Side-Chain Substitutions in a Minibinder Designed Against a Bacterial STAS Domain

The target was a bacterial STAS domain-containing protein.

Target sequence: MLRITITTRPEGVTVALEGRLAGPWVDELARCWKALTVTQDARAVCVELDAVTFIDAAGKALLGTMHEQGVALAASGCMTRAILEEIREH

Starting binder sequence: NDDDDYTKTIILVENPDTGDILVGVLERRGNALARFKLWRAEDYGSPAPLYDFEATEDEAYRLMLEVIQQ

Computed backbone of the complex, before any changes:
Amino acid sequence: MLRITITTRPEGVTVALEGRLAGPWVDELARCWKALTVTQDARAVCVELDAVTFIDAAGKALLGTMHEQGVALAASGCMTRAILEEIREH
Amino acid sequence: NDDDDYTKTIILVENPDTGDILVGVLERRGNALARFKLWRAEDYGSPAPLYDFEATEDEAYRLMLEVIQQ
Repeated sequence: MLRITITTRPEGVTVALEGRLAGPWVDELARCWKALTVTQDARAVCVELDAVTFIDAAGKALLGTMHEQGVALAASGCMTRAILEEIREH
Repeated sequence: NDDDDYTKTIILVENPDTGDILVGVLERRGNALARFKLWRAEDYGSPAPLYDFEATEDEAYRLMLEVIQQ
């Protein structure tokens, strides 16, 4: 199961991910991101990772691409912070 | 409060035995009841969802769990 919750506010957009970011679920996040780039500056977007239980290589690559474009990535749990550190090294 | 917030929630559920995937989408402004649409993955985004009605997230997810097992 993956749940993607996109909340749009005047000050910015929050994308909360819950569950497994792997396989076809990565494709759905990519579709959501593509749609957001039409209306939003990447610097106004934050992805929250604390409810993510697993990320595959494609998921890490997508988050890395989004981060390179200016998206903030937020994580406070041990596993998700380790994944975040891996993404930021690129 | 959060009356200006617009929320879109996408829920993806799979049956690991069959590989079937459902895509549920909830759209809500503020604290209003969400509009829920449900597709099978092969028909996701089509104009004819399996379900299209107002629901809470809990009601929507419960229906998805029921449908994925049929």

All structures and binding outcomes described here were computed rather than measured.

The first candidate changed V to D at position 13, and its predicted engagement with the target was enhanced. Both side chains, on the binder's first strand, lay against target M1, so the contacts alone did not explain the gain. A carboxylate may have suited the amino terminus of the modelled target chain, although no salt bridge appeared. This candidate became the parent sequence, the best design so far and the basis for further substitutions.

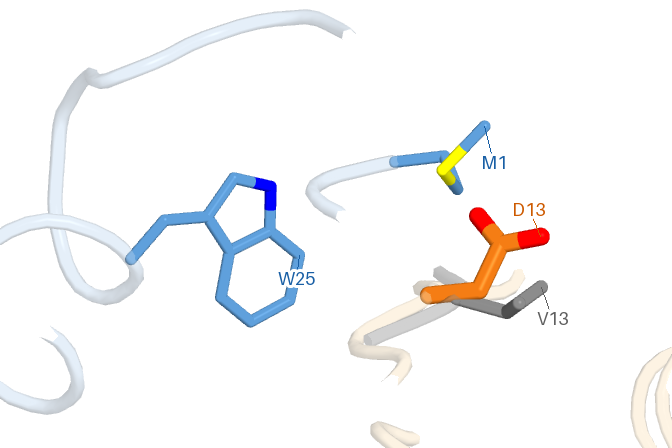
V to D at position 13, with the old side chain in gray, the new one in orange and target M1 and W25 in blue. These views use one predicted model apiece and draw its polar contacts as dashes; the description keeps to bonds found in a majority of the models.

A variant with A to R at position 41 was assessed next, and its predicted binding was weaker than the parent's. The alanine, in a binder loop, had made no consistent contact with the target, and the arginine only grazed target P24 and D27. Despite the nearby acid it formed no salt bridge, so the long, flexible side chain may have brought little in return for its bulk. The alanine was kept.

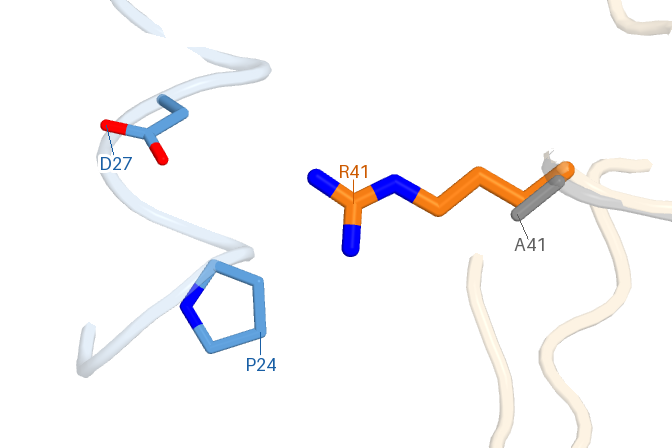
A to R at position 41, with target P24 and D27.

The sequence containing Y to I at position 51 bound the target more loosely in the model. Neither residue, on the binder's fourth strand, maintained any contact with the target. The cause may instead have lain within the binder, where an aromatic ring can support the fold in ways that a smaller, branched side chain cannot. The tyrosine stayed.

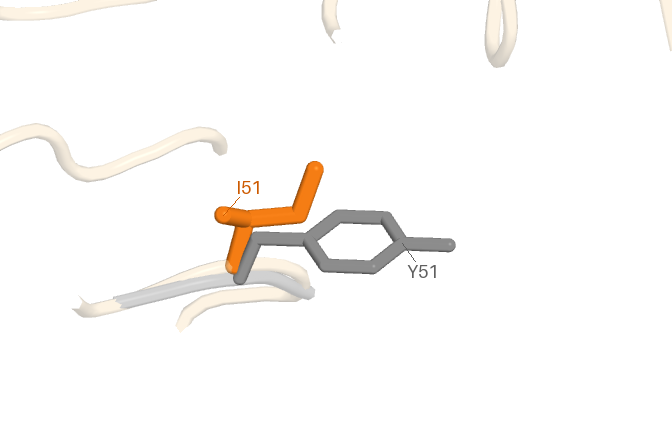
Y to I at position 51, with no target residue near enough to be drawn.

With V to I at position 23, the predicted complex seemed about as tightly bound as before. This site on the binder's second strand stayed clear of the target with either residue. Binder L12 picked up a contact with target I4, but without evident benefit, and the substitution was not carried forward.

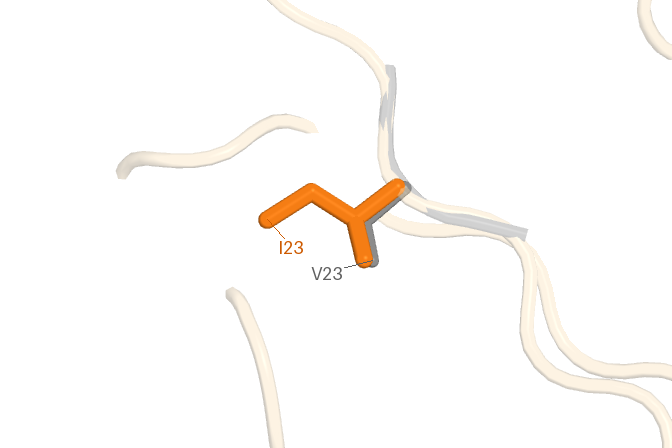
V to I at position 23, with no target residue in range.

Computationally, the binder carrying Y to R at position 44 bound less favorably than the parent. From its loop, the tyrosine had hydrogen-bonded to target E28 and R31 and rested against E28. The arginine formed a salt bridge with E28 but also brought its positive charge close to R31, while binder L12 lost contact with target L2. A neutral hydroxyl can serve an acid and a base alike, which probably made tyrosine the better fit beside this oppositely charged pair. It was retained.

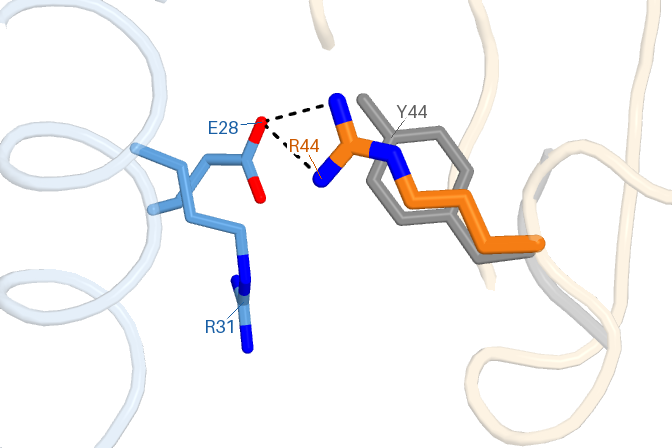
Y to R at position 44, with target E28 and R31.

When L to T at position 12 was modelled, the complex was greatly destabilized. The leucine, on the binder's first strand, had made a backbone hydrogen bond with target L2 while its side chain fitted against L2, W25 and E28. Threonine kept that bond and added another to the L2 backbone, but of the three nonpolar contacts only W25 remained. Binder I11 reached target M1, whereas binder E14 and Y44 no longer lay against target W25 and E28, respectively. The extra hydrogen bond apparently could not replace a well-buried hydrophobic side chain, and the candidate was set aside.

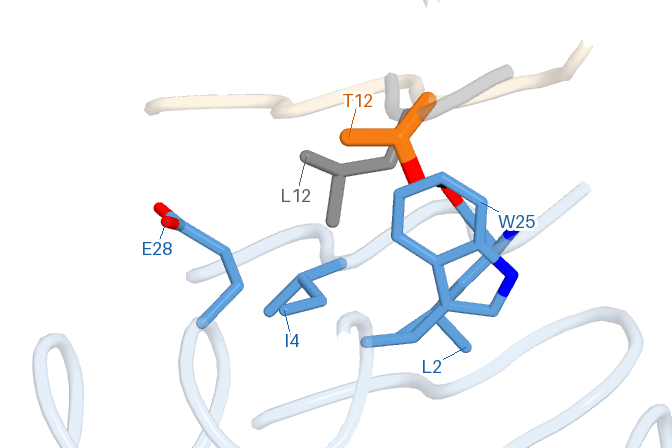
L to T at position 12, with target L2, I4, W25 and E28.

Once the binder took on D to A at position 13, its predicted engagement with the target was severely impaired. The aspartate had lain against target M1, which alanine hardly reached. Binder I11 and Y61 now met M1, and binder T9 met target T5, but binder L12, I21 and Y44 lost their close fit with target L2, W25 and E28, respectively. Since valine had also reached M1 yet fared less well than aspartate, both reach and polarity may have mattered here. The aspartate remained.

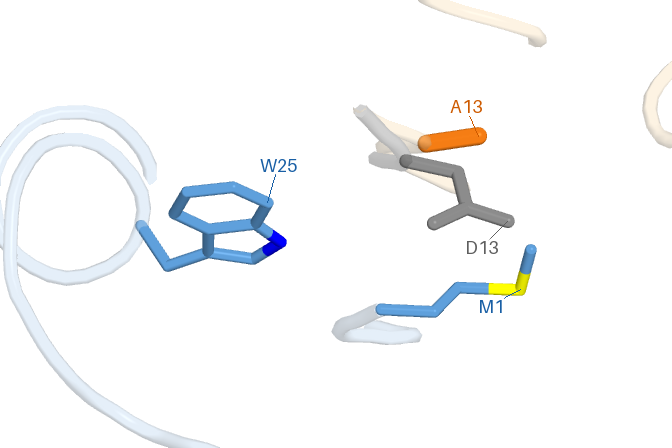
D to A at position 13, with target M1 and W25.

For the variant with Y to D at position 61, computed binding was stronger than that of the parent. The tyrosine, on the binder's helix, had only brushed target M1 and R3. The aspartate formed a salt bridge with R3, which binder E57 also engaged from one helical turn away. An arginine can share its guanidinium group between two carboxylates, and replacing a marginal contact with such a pairing probably accounted for the gain. This candidate, with aspartate at both 13 and 61, became the parent sequence.

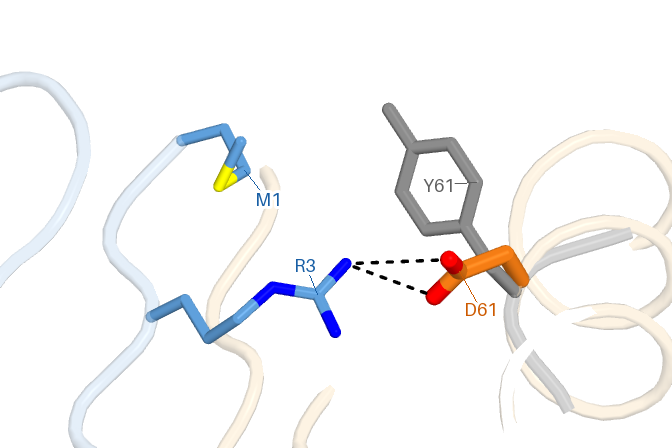
Y to D at position 61, with target M1 and R3.

The sequence containing V to I at position 23, now built on the new parent, bound with essentially unchanged predicted tightness. Again neither side chain engaged the target. The site appeared to tolerate an extra methylene group without profiting from it, and valine was kept.

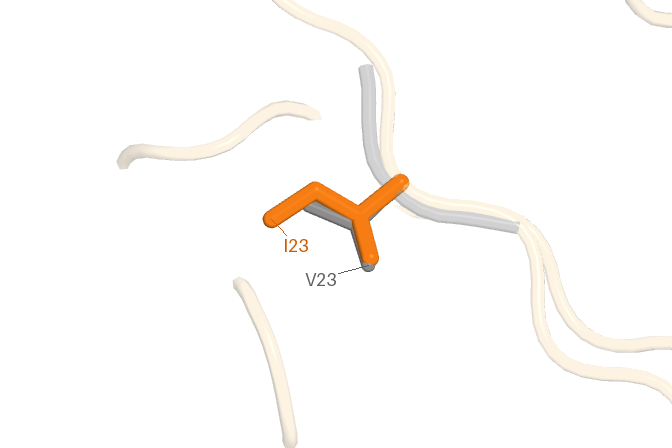
V to I at position 23 in the new parent, with no target residue close enough to show.

With L to A at position 12, the modelled complex seemed far more loosely bound. Alanine preserved the backbone hydrogen bond with target L2 and still touched W25, but gave up the leucine's side-chain contacts with L2 and E28. Binder E14 also lost target W25, while binder I21 gained target P24. A small nonpolar residue had thus suffered much as a small polar one had, suggesting that this site needed the leucine's hydrophobic volume. The parent was unchanged.

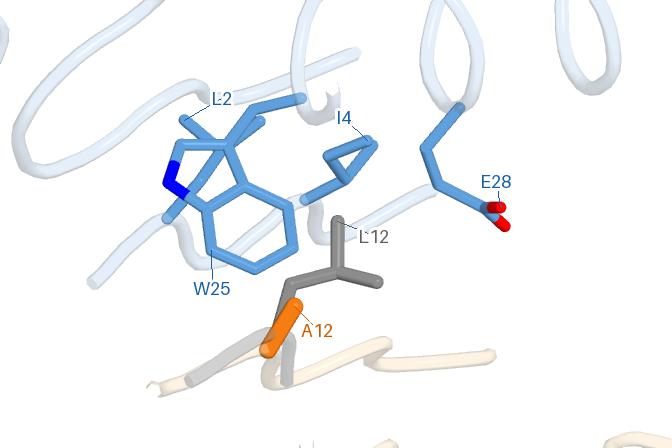
L to A at position 12, with target L2, I4, W25 and E28.

The binder carrying I to M at position 21 compared very unfavorably with the parent in the calculations. The isoleucine, on the second strand, had rested against target W25, whereas methionine met E28 and the binder settled in a different position. The backbone hydrogen bond to target T8 passed from binder Y6 to binder T7. Binder K8 came against target T5 and T7, and binder D5 lost its contact and salt bridge with target R9. A compact, branched side chain may have braced the tryptophan better than a flexible one, so this substitution too was discarded without entering the parent.

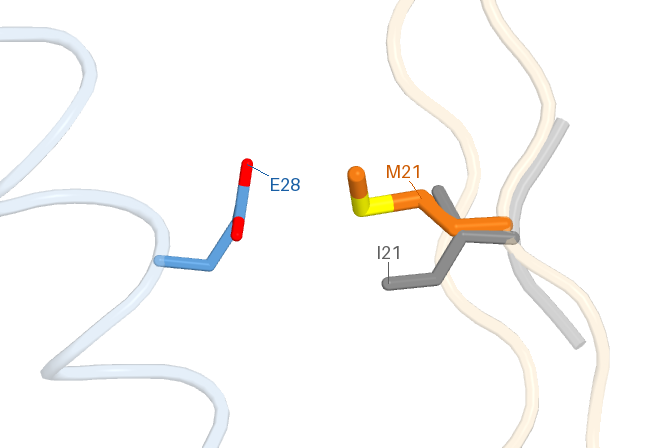
I to M at position 21, with target E28 and the old binder laid onto the new pose.

When I to T at position 10 was modelled, the complex was markedly destabilized. The isoleucine, on the first strand, had formed a backbone hydrogen bond with target I4 and lain against E28. Threonine did neither and instead touched target R3 as the binder moved. Binder T7 and T9 now bonded to the backbone of target T8 and I6, and binder K8 met target T5, while the links from binder Y6 to target T8 and binder D5 to target R9 disappeared. The paired strands seemed to have slipped by one residue, perhaps because the smaller, polar side chain no longer anchored them. Isoleucine was retained.

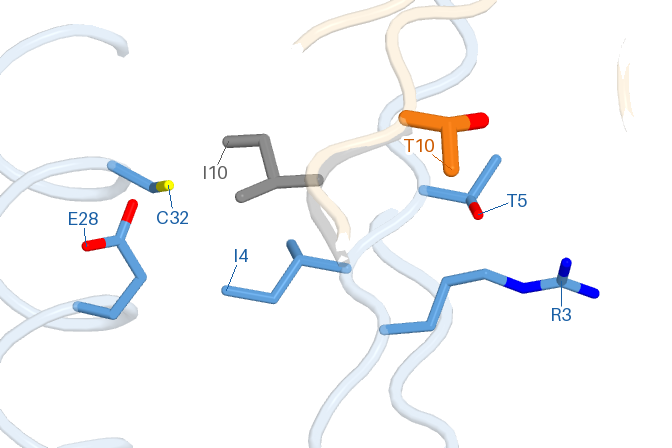
I to T at position 10, with target R3, I4, T5, E28 and C32.

With the binder given Y to L at position 6, its predicted engagement with the target was preserved. Both residues, early in the first strand, made the same backbone hydrogen bond with target T8. That bond did not involve the side chain, which probably explained why the ring was dispensable. Offering no clear gain, the substitution was not adopted.

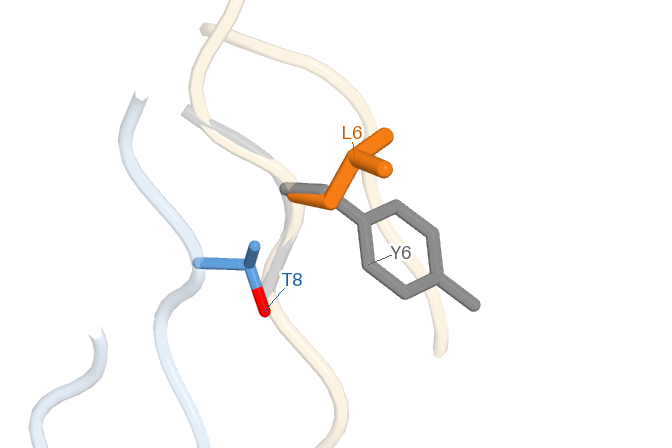
Y to L at position 6, with target T8.

The variant with D to L at position 4 showed computed binding on par with the parent's. The aspartate, in the binder's amino-terminal loop, had made only glancing contact with target T8, while leucine settled against target P10. A new nonpolar contact at this probably mobile edge of the interface seemed to be worth little, and the parent stood.

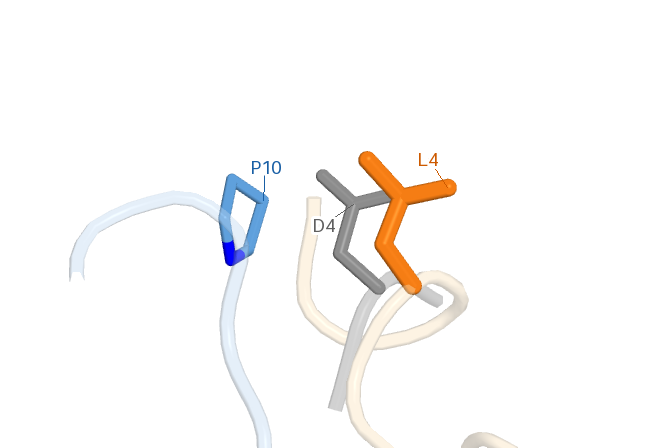
D to L at position 4, with target P10.

The sequence containing D to Y at position 5 was predicted to bind about as tightly as the parent. In the same loop, the aspartate had lain against target T7 and R9 and formed a salt bridge with R9. Tyrosine kept both contacts without the salt bridge. Either that peripheral charge pair contributed little or the ring compensated for its loss. The aspartate was left in place.

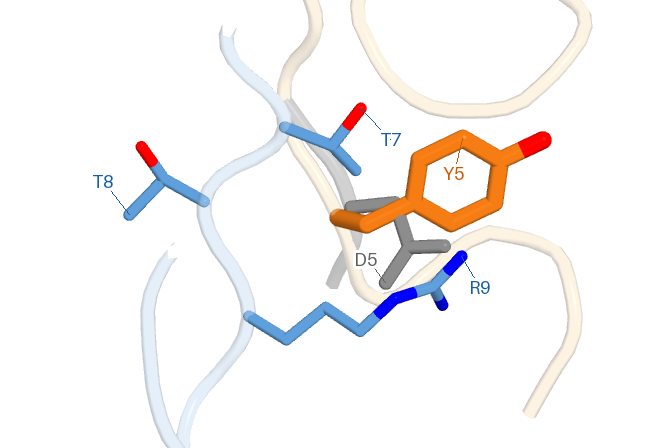
D to Y at position 5, with target T7, T8 and R9.

With I to Y at position 10, the predicted complex seemed more loosely bound. Tyrosine kept the backbone hydrogen bond with target I4 but lay against I4 and C32 instead of E28. Binder Y44 lost both its hydrogen bond and its close fit with target E28, and binder I11 lost target R3. The ring appeared to hold the strand in register, as threonine had not, but at the expense of neighboring interactions. It was not carried forward.

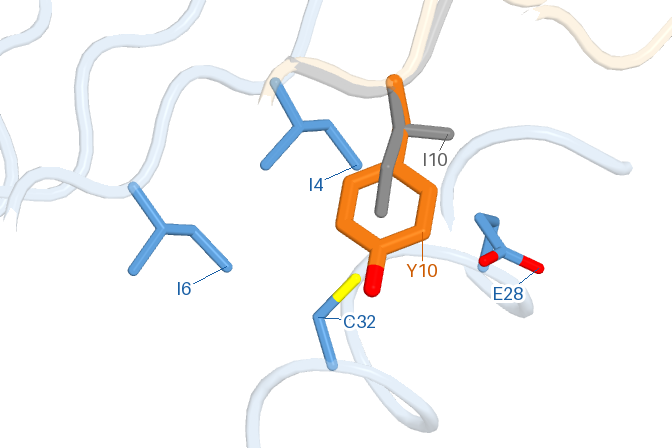
I to Y at position 10, with target I4, I6, E28 and C32.

Computationally, the binder carrying D to W at position 5 bound unfavorably compared with the parent. Tryptophan still touched target R9 but lost both the salt bridge and the contact with target T7. Tyrosine had given up the same salt bridge without penalty, so the lost T7 contact or the awkward bulk of the indole was the likelier cause. The substitution was rejected.

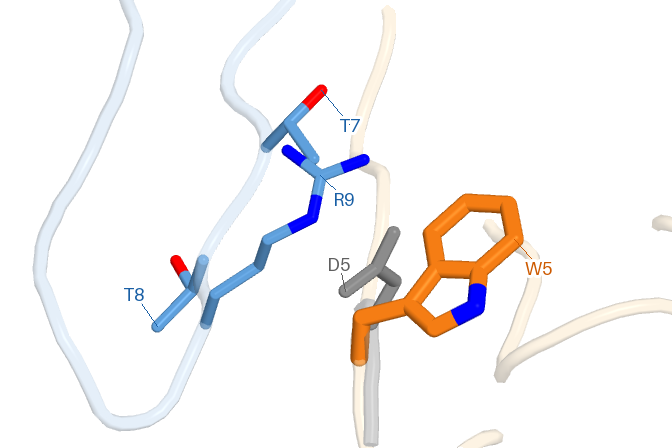
D to W at position 5, with target T7, T8 and R9.

The best design overall carried two substitutions, V to D at position 13 and Y to D at position 61. Its predicted binding was far better than that of the starting binder, and its interface was modelled with confidence.

Final binder sequence: NDDDDYTKTIILDENPDTGDILVGVLERRGNALARFKLWRAEDYGSPAPLYDFEATEDEADRLMLEVIQQ

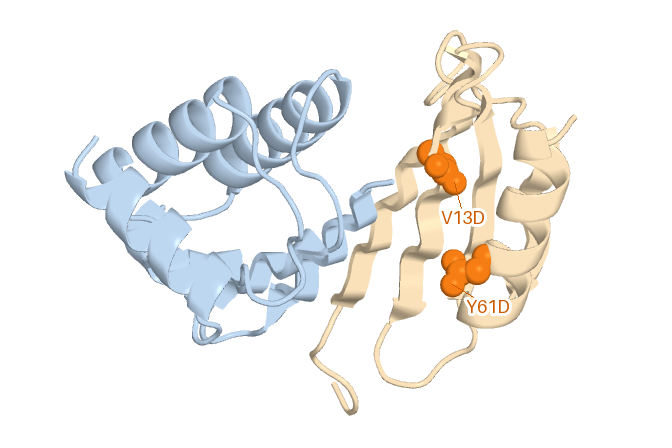
The whole final complex, with the target in pale blue, the binder in pale orange and the side chains changed from the start as orange spheres.

Against this target, the predictions favored a binder strand running antiparallel to the target's first strand, with backbone hydrogen bonds from binder positions 6, 8, 10 and 12 to target T8, I6, I4 and L2. Branched hydrophobic side chains best supported that arrangement: binder I10 against target E28, binder L12 against target L2, W25 and E28, and binder I21 against target W25. Around this core, the models preferred aspartate at position 13 beside target M1, aspartate at 61 joining binder E57 at target R3, and a neutral tyrosine at 44 beside target E28. Position 5 accepted aspartate or tyrosine, both of which reached target T7 and R9, while positions 4, 6 and 23 tolerated the substitutions tried without gain.

The predictions argued most strongly against smaller side chains at binder positions 10, 12 and 13, and against methionine at 21. They also disfavored tyrosine at 10, tryptophan at 5, arginine at 41 or 44, and isoleucine in place of binder Y51, even though that residue lay outside the interface.